The target is a GH84 domain-containing protein from Protostomia, possibly a single domain of it.

Target sequence: MYSVEEAEHLTGLIEAAESNNVSLVYAISPGIDLTYSSAKDVALLKKKLEQVATFGCKSFAILFDDIEIDMCEADKGVFQSFADAQVSVTNEVYQHLKEPAKFFFCPTEYCATRAIPDVATSGYLNTIGSRLLPGIDIMWTGPKVISKKITIKSIQEITEVLRRPPLIWDNMSGY

Starting minibinder sequence: MLTLEELRKKAKEYFGDDFEIDLLIDLGKKRATVLVFKEIEGDKIQIAKAFPVKLEDLDISIDKKAVDEGLFDLFKER

The two are predicted to dock like this:
């Protein structure tokens, strides 16, 4: 939950973006700080996003690109994979916010070189594509973290797996 | 460094009026990113050019070199 001062600052950013005809997308990276199977932790996440919505924010993103370790033991007892955990929390949050028109999901396997064992056979990506609600855009950086060229064939491949066209994220910052 | 208005001017040079600009804020990671969205070839693929930004008093400043390089269309086959 944001303090009064933090809430006023974020509200000011949202208002400034709107007055400049820019949509502010509020992003959260749950990472390893969330226990995905904990109803309490998910409720706190939902309350935080509700608070941001009351500031006037209409666009959200949930990012899993910084995860380098497996899920915790509690989550292993509930979910078959980290993909299932991430989808469960994401779908619940998306629906709780009343399915905003702009909602982004960044997968842990966000480019072809991160896909295990590869794009077509990644259990992670196939679970995301089949179970993530269709109104959510899935971010993808192409063959590499920073891709110099992205072919139509590579886009067709990831589209088939994700069951939707990807949102191509040309990452100039190198996350 | 570019302002938001200068970014819009450059994006218009590359894409005409067919683009959107979003500001993505991840306060937990202390990151802010400007996204320039455009649909590419056949209207089925969306691309976001992402530029890290510094936010001070609601002002946005963006690396000019990153913008110049990032607005090049990765999907154009020419």
């Amino acid at each position: 939950m944001y303090s009064v001062e933090e809430a006023e600052h974020l509200t000011g950013l949202i208002e400034a973006a709107e007055s400049n005809n820019v949509s502010l997308v509020y992003a959260i990276s749950p990472g390893i700080d969330l226990t995905y199977s904990s109803a309490k932790d998910v409720a706190l996440l939902k309350k935080k996003l509700e608070q941001v919505a009351t500031f006037g924010c209409k666009s959200f993103a949930i990012l899993f690109d910084d995860i380098e370790i497996d899920m915790c033991e509690a989550d292993k007892g509930v979910f078959q994979s980290f993909a299932d955990a991430q989808v469960s929390v994401t779908n619940e949050v998306y629906q709780h916010l009343k399915e905003p028109a702009k909602f982004f999901f960044c997968p842990t396997e966000y480019c072809a070189t991160r896909a295990i064992p590869d794009v077509a056979t990644s259990g992670y990506l196939n679970t995301i594509g089949s179970r993530l609600l269709p109104g959510i855009d899935i971010m993808w950086t192409g063959p590499k973290v920073i891709s110099k060229k992205i072919t139509i064939k590579s886009i067709q491949e990831i589209t088939e797996v994700l069951r939707r066209p990807p949102l191509i994220w040309d990452n100039m910052s190198g996350y | 460094m570019l302002t938001l208005e200068e970014l819009r001017k450059k994006a218009k040079e590359y894409f005409g009026d067919d683009f959107e600009i979003d500001l993505l804020i991840d306060l937990g990671k202390k990151r802010a990113t400007v996204l320039v969205f455009k649909e590419i070839e056949g209207d089925k693929i969306q691309i976001a050019k992402a530029f890290p930004v510094k936010l001070e008093d609601l002002d946005i400043s963006i690396d000019k070199k990153a913008v110049d390089e990032g607005l090049f269309d990765l999907f154009k086959e020419r």

All structures and binding effects here are computed rather than measured, and may be mistaken.

The first trial combines L23F and L27A, and predicted binding becomes much worse. In the parent, the best design so far, Leu23 forms backbone hydrogen bonds with target Ser23 and Val25, while Leu27 rests against target Tyr2 and Leu10. The variant cannot be placed reliably on the target. A bulky ring may disturb the strand pairing, or alanine may give up too much hydrophobic contact. Neither substitution is kept.

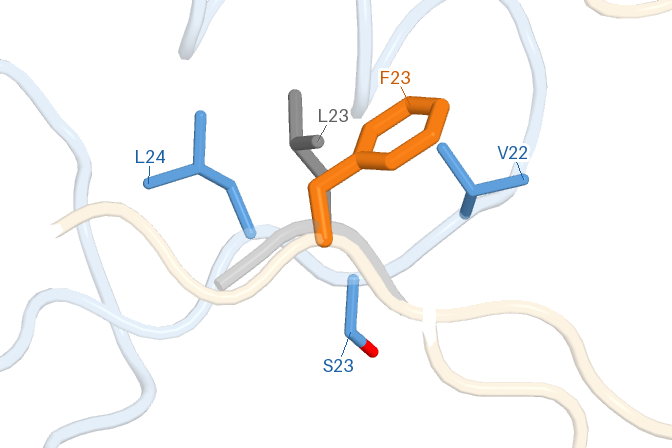
L23F near target Val22, Ser23 and Leu24, with the old side chain gray, the new one orange and target residues blue. Throughout, dashed lines are the polar contacts of just the one model drawn; a bond that most other predictions lack is treated as absent in the text.

With L4H and I25M in place, predicted binding is far weaker than for the parent. Binder Leu4 lies against target Asn20 and Val22, and binder Ile25 touches target Leu24 while pairing with the backbone of Val25 and Ala27. Again, no dependable pose emerges. Histidine is more polar than leucine, and methionine lacks the β-branching that favors a strand, so either could be responsible.

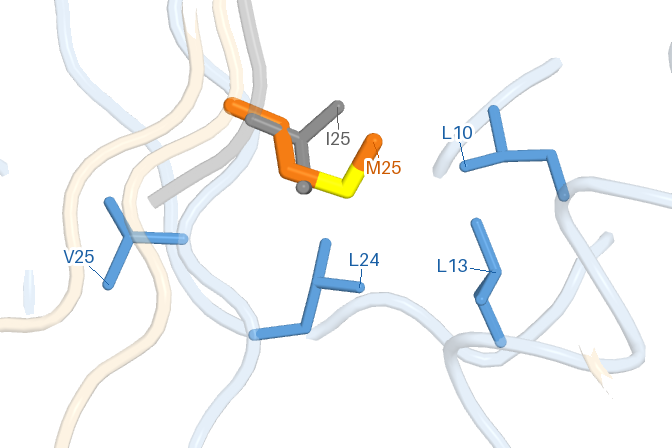
I25M beside target Leu10, Leu13, Leu24 and Val25.

The trial of D22E and L24T registers a large drop in predicted affinity. The parent's Asp22 forms a salt bridge with target Lys102, and its Leu24 covers target Val25, Ala27 and Trp169. The variant's placement is too uncertain to assign contacts. Glutamate preserves the charge at a longer reach, whereas threonine removes hydrophobic bulk, making the latter a plausible but unproven cause.

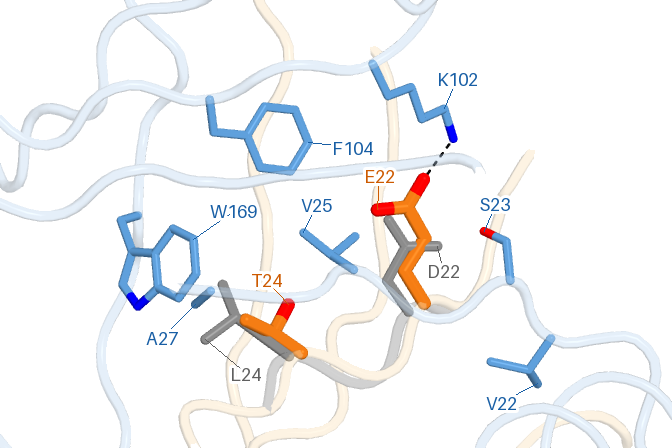
D22E and L24T among target Val22, Ser23, Val25, Ala27, Lys102, Phe104 and Trp169.

If R8F is introduced, binding is predicted to improve. Arg8, in the binder's first helix, hydrogen-bonds to the backbone of target Asn20 and Asn21, and Phe8 instead lies against Asn21. Elsewhere, binder Asp57 gains a backbone hydrogen bond to target His9, and binder Leu27 loses target Leu10. A rigid ring may suit this site better than a flexible, charged chain that is costly to immobilize. R8F is carried forward.

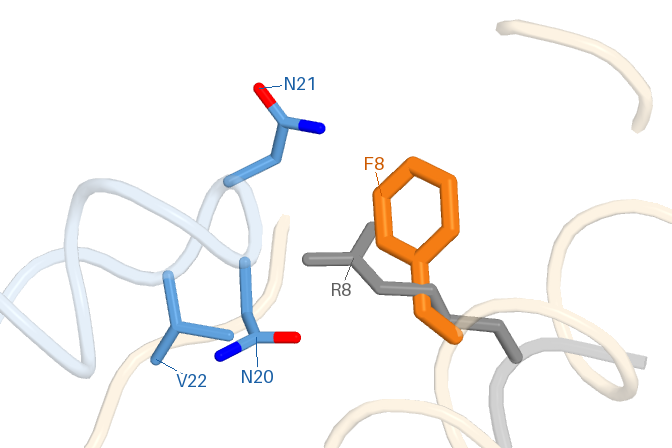
R8F next to target Asn20, Asn21 and Val22.

The net result of A66L and E69M is poorer predicted binding. In the binder's second helix, Ala66 grazes target Met172 and Glu69 contacts target Tyr175. Neither replacement holds a lasting contact, so the added hydrophobic surface apparently finds no partner. The hydrogen bond from binder Asp57 to target His9 also disappears. The parent stands.

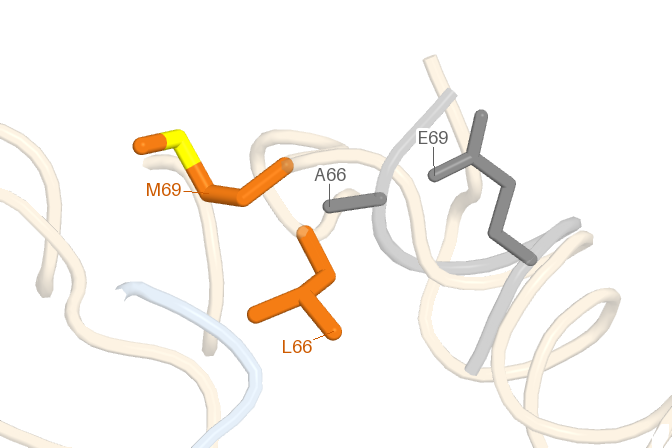
E69M and A66L, with the old binder overlaid on the new pose and no target residue close enough to draw.

When it comes to D26N and K49R, predicted binding gets worse. Binder Asn26 retains the contact with target Ala27 and the hydrogen bond to Ser29, and binder Arg49 retains the salt bridge to target Asp170 and the contact with Met172. These unchanged contacts do not explain the decline. Losses occur elsewhere, including the salt bridge from binder Arg31 to target Asp65 and the backbone pairing of binder Ala50 with target Met172. Both substitutions are discarded.

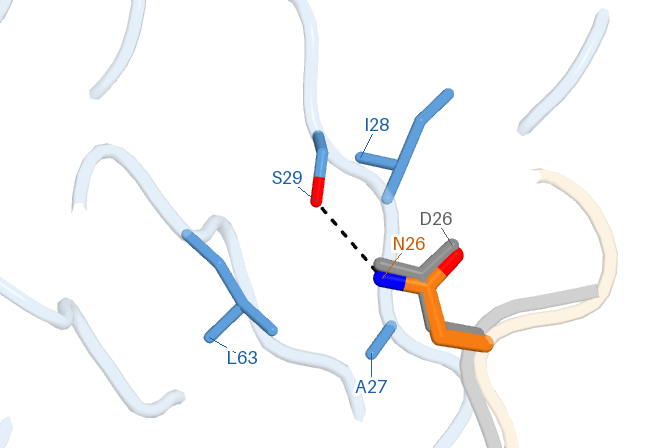
D26N near target Ala27, Ile28, Ser29 and Leu63.

With K29R and L55I in place, predicted binding is stronger than for the parent. Binder Lys29 forms a salt bridge with target Asp66. Arginine, with its broader charged group, reaches both Asp65 and Asp66 and hydrogen-bonds to target Ser29, although binder Arg31 loses its own bridge to Asp65. Binder Ile55 touches target Leu13 just as leucine does. This trial alone cannot apportion the gain, and both substitutions join the parent.

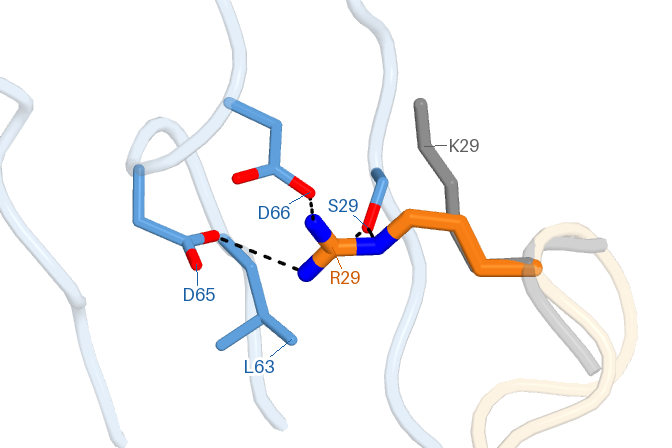
K29R alongside target Ser29, Leu63, Asp65 and Asp66.

For F8V and F51P, predicted affinity falls sharply. Binder Phe8 and Phe51 lie against target Asn21 and Met172, respectively, whereas Val8 only brushes target Asn20 and Val22, and Pro51 only brushes Asp170. The binder shifts, and its Leu24 leaves target Trp169. Both replacements are smaller, and proline also lacks a backbone NH, which may distort the strand next to the pairing at binder Ala50. Neither is retained.

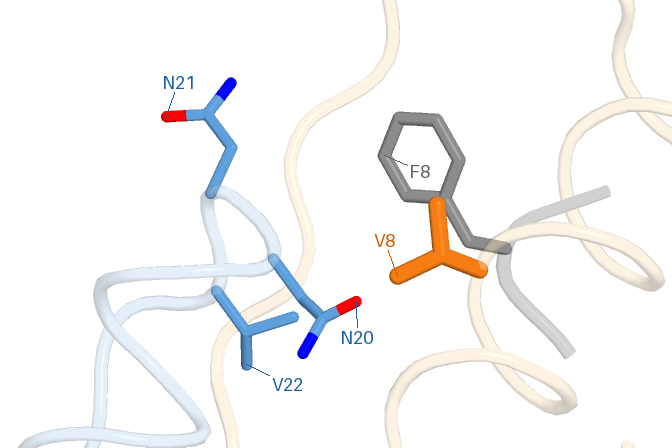
F8V near target Asn20, Asn21 and Val22.

If I21K and K49Y are introduced, binding is expected to weaken greatly. Binder Lys21 keeps isoleucine's contact with target Val22 and backbone pairing with Ser23, but sets a charge beside a nonpolar side chain. Binder Tyr49 still touches target Asp170 and Met172 but cannot form lysine's salt bridge. Either mismatch could contribute, and binder Phe8 also loses target Asn21. The parent is unchanged.

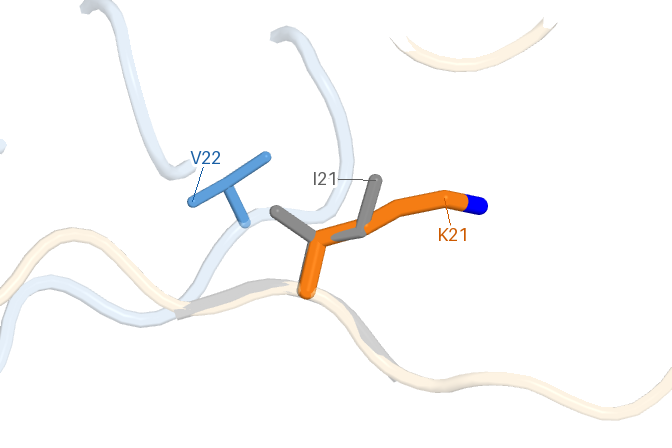
I21K beside target Val22.

The outcome of L4F and E69M is much poorer predicted binding. Binder Phe4 adds target Leu13, Ala16 and Ala17 to leucine's contacts with Asn20 and Val22, while Met69 gives up glutamate's faint contact with target Met172. The pose shifts, and binder Asp57 and Leu58 lose target His9 and Gly12. The larger ring may displace the binder, though its effect is not isolated. The variant is dropped despite its extra contacts at position 4.

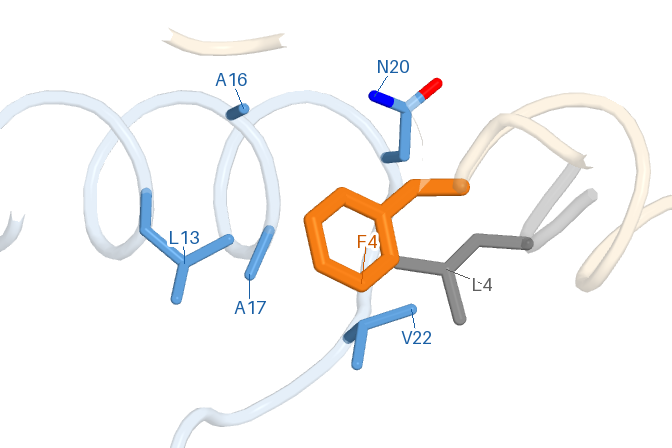
L4F among target Leu13, Ala16, Ala17, Asn20 and Val22.

As for the reversion R29K, predicted binding stays about where it is. Lysine keeps the salt bridge to target Asp66 but loses the bridge to Asp65 and the hydrogen bond to Ser29. Binder Arg31 resumes its bridge to Asp65, which may compensate. Either basic residue therefore seems adequate, suggesting that L55I supplies much of the earlier gain, although its contacts do not show why. The parent keeps Arg29.

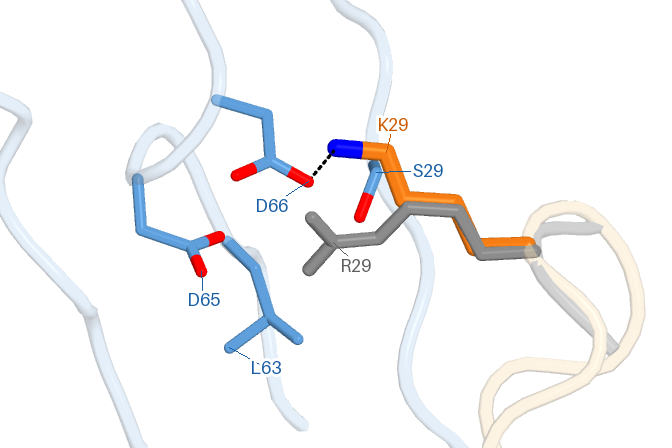
R29K near target Ser29, Leu63, Asp65 and Asp66.

With Q46E in place, predicted binding is about the same as for the parent. Glutamine and glutamate both pair with target Ile168 through the backbone. That interaction does not involve the side chain, which probably explains why the added charge is tolerated. Gln46 remains in the binder.

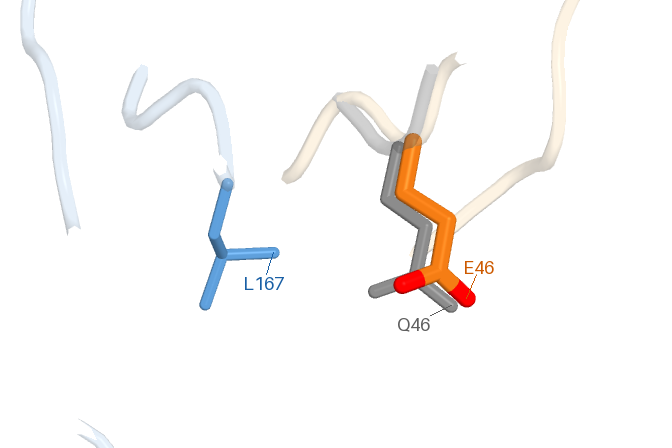
Q46E beside target Leu167.

The trial of I47E and I60E shows a decline in predicted affinity. Binder Glu47 preserves isoleucine's contact with target Ile168 but brings a negative charge close to Asp170. Binder Glu60 loses isoleucine's marginal contact with target Leu13. Charge repulsion is a plausible cause, as is the loss of nonpolar side chains from two binder strands. Neither substitution is adopted.

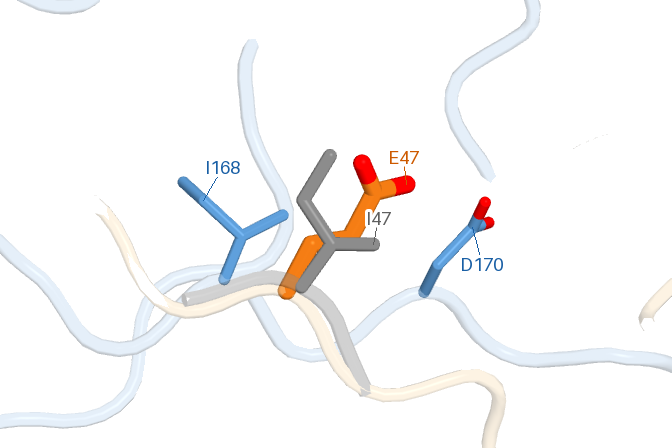
I47E near target Ile168 and Asp170.

If D22T and K44W are introduced, binding is predicted to weaken. Binder Thr22 keeps aspartate's contact with target Val25 and reaches Phe104, but forfeits the salt bridge to Lys102. Binder Trp44 finds no stable partner, where lysine grazes target Pro165. The pose moves, separating binder Leu24 from target Trp169. The lost charge pair may help hold the strand in position. The parent is retained.

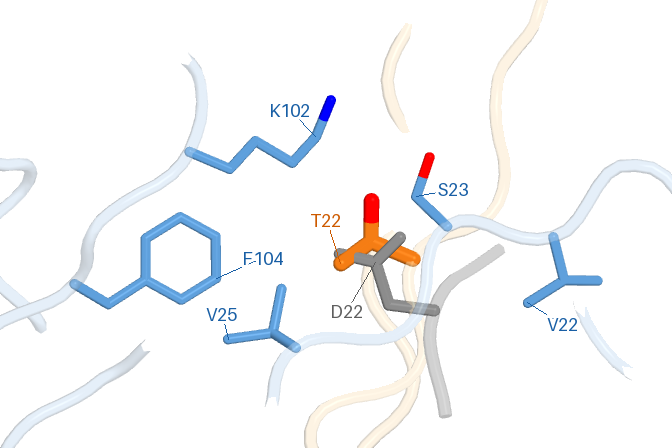
D22T among target Val22, Ser23, Val25, Lys102 and Phe104.

The net effect of F37K and I60V is improved predicted binding. Binder Lys37 abandons phenylalanine's contacts with target Phe104 and Leu167 and sits near the like-charged Lys102, while Val60 loses isoleucine's slight contact with target Leu13. Binder Thr33 gains contact with target Trp169, but this also occurs in several weaker variants. The contacts do not explain the improvement, and neither substitution can be credited alone. Both are carried forward.

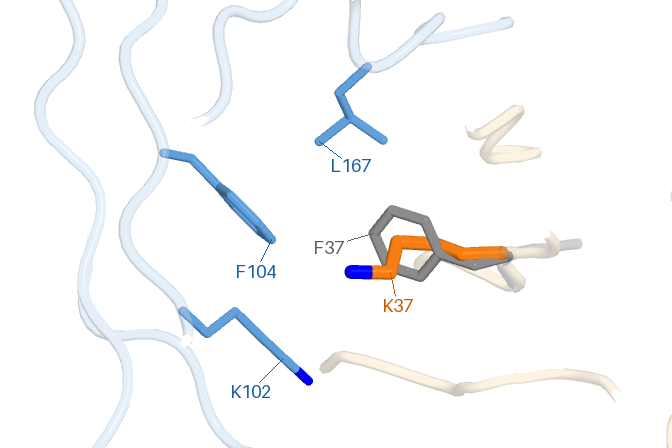
F37K near target Lys102, Phe104 and Leu167.

The best design overall carries R8F, K29R, F37K, L55I and I60V. It is predicted to bind far better than the starting design, with a confidently modelled interface.

Final sequence: MLTLEELFKKAKEYFGDDFEIDLLIDLGRKRATVLVKKEIEGDKIQIAKAFPVKIEDLDVSIDKKAVDEGLFDLFKER

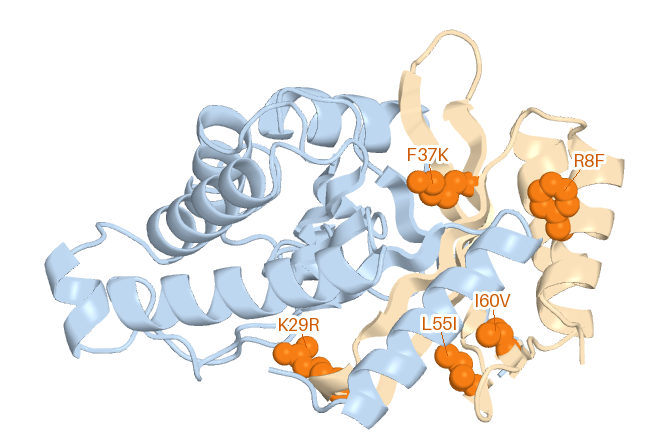
The final complex, with the target pale blue, the binder pale orange and side chains that differ from the start shown as orange spheres.

The predictions favor a binder that pairs backbone to backbone with two target segments: binder residues 21, 23 and 25 with target Ser23, Val25 and Ala27, and binder residues 46, 48 and 50 with target Ile168, Asp170 and Met172. The favored designs keep aliphatic side chains at binder positions 4, 21, 23 to 25, 27 and 47, with Leu24 and Leu35 covering target Trp169. They have phenylalanine at positions 8 and 51, and isoleucine appears preferable to leucine at 55. Their charges largely complement the target, with binder Glu20 and Asp22 facing Lys102, binder Lys49 facing Asp170, and arginine or lysine at 29 facing Asp66. Binder Asp26 hydrogen-bonds to target Ser29, while position 46 accepts glutamine or glutamate.

The predictions disfavor variants that alter the aliphatic residues of the first strand, replace Leu4 with a ring, put proline at 51, remove the salt bridges at 22 or 49, or place an acid at 47. Added hydrophobic residues at 44, 66 and 69 find no target partner. These cautions come from paired substitutions, so individual causes remain uncertain, and the favorable result with Lys37 shows that a nearby like charge need not lower predicted binding.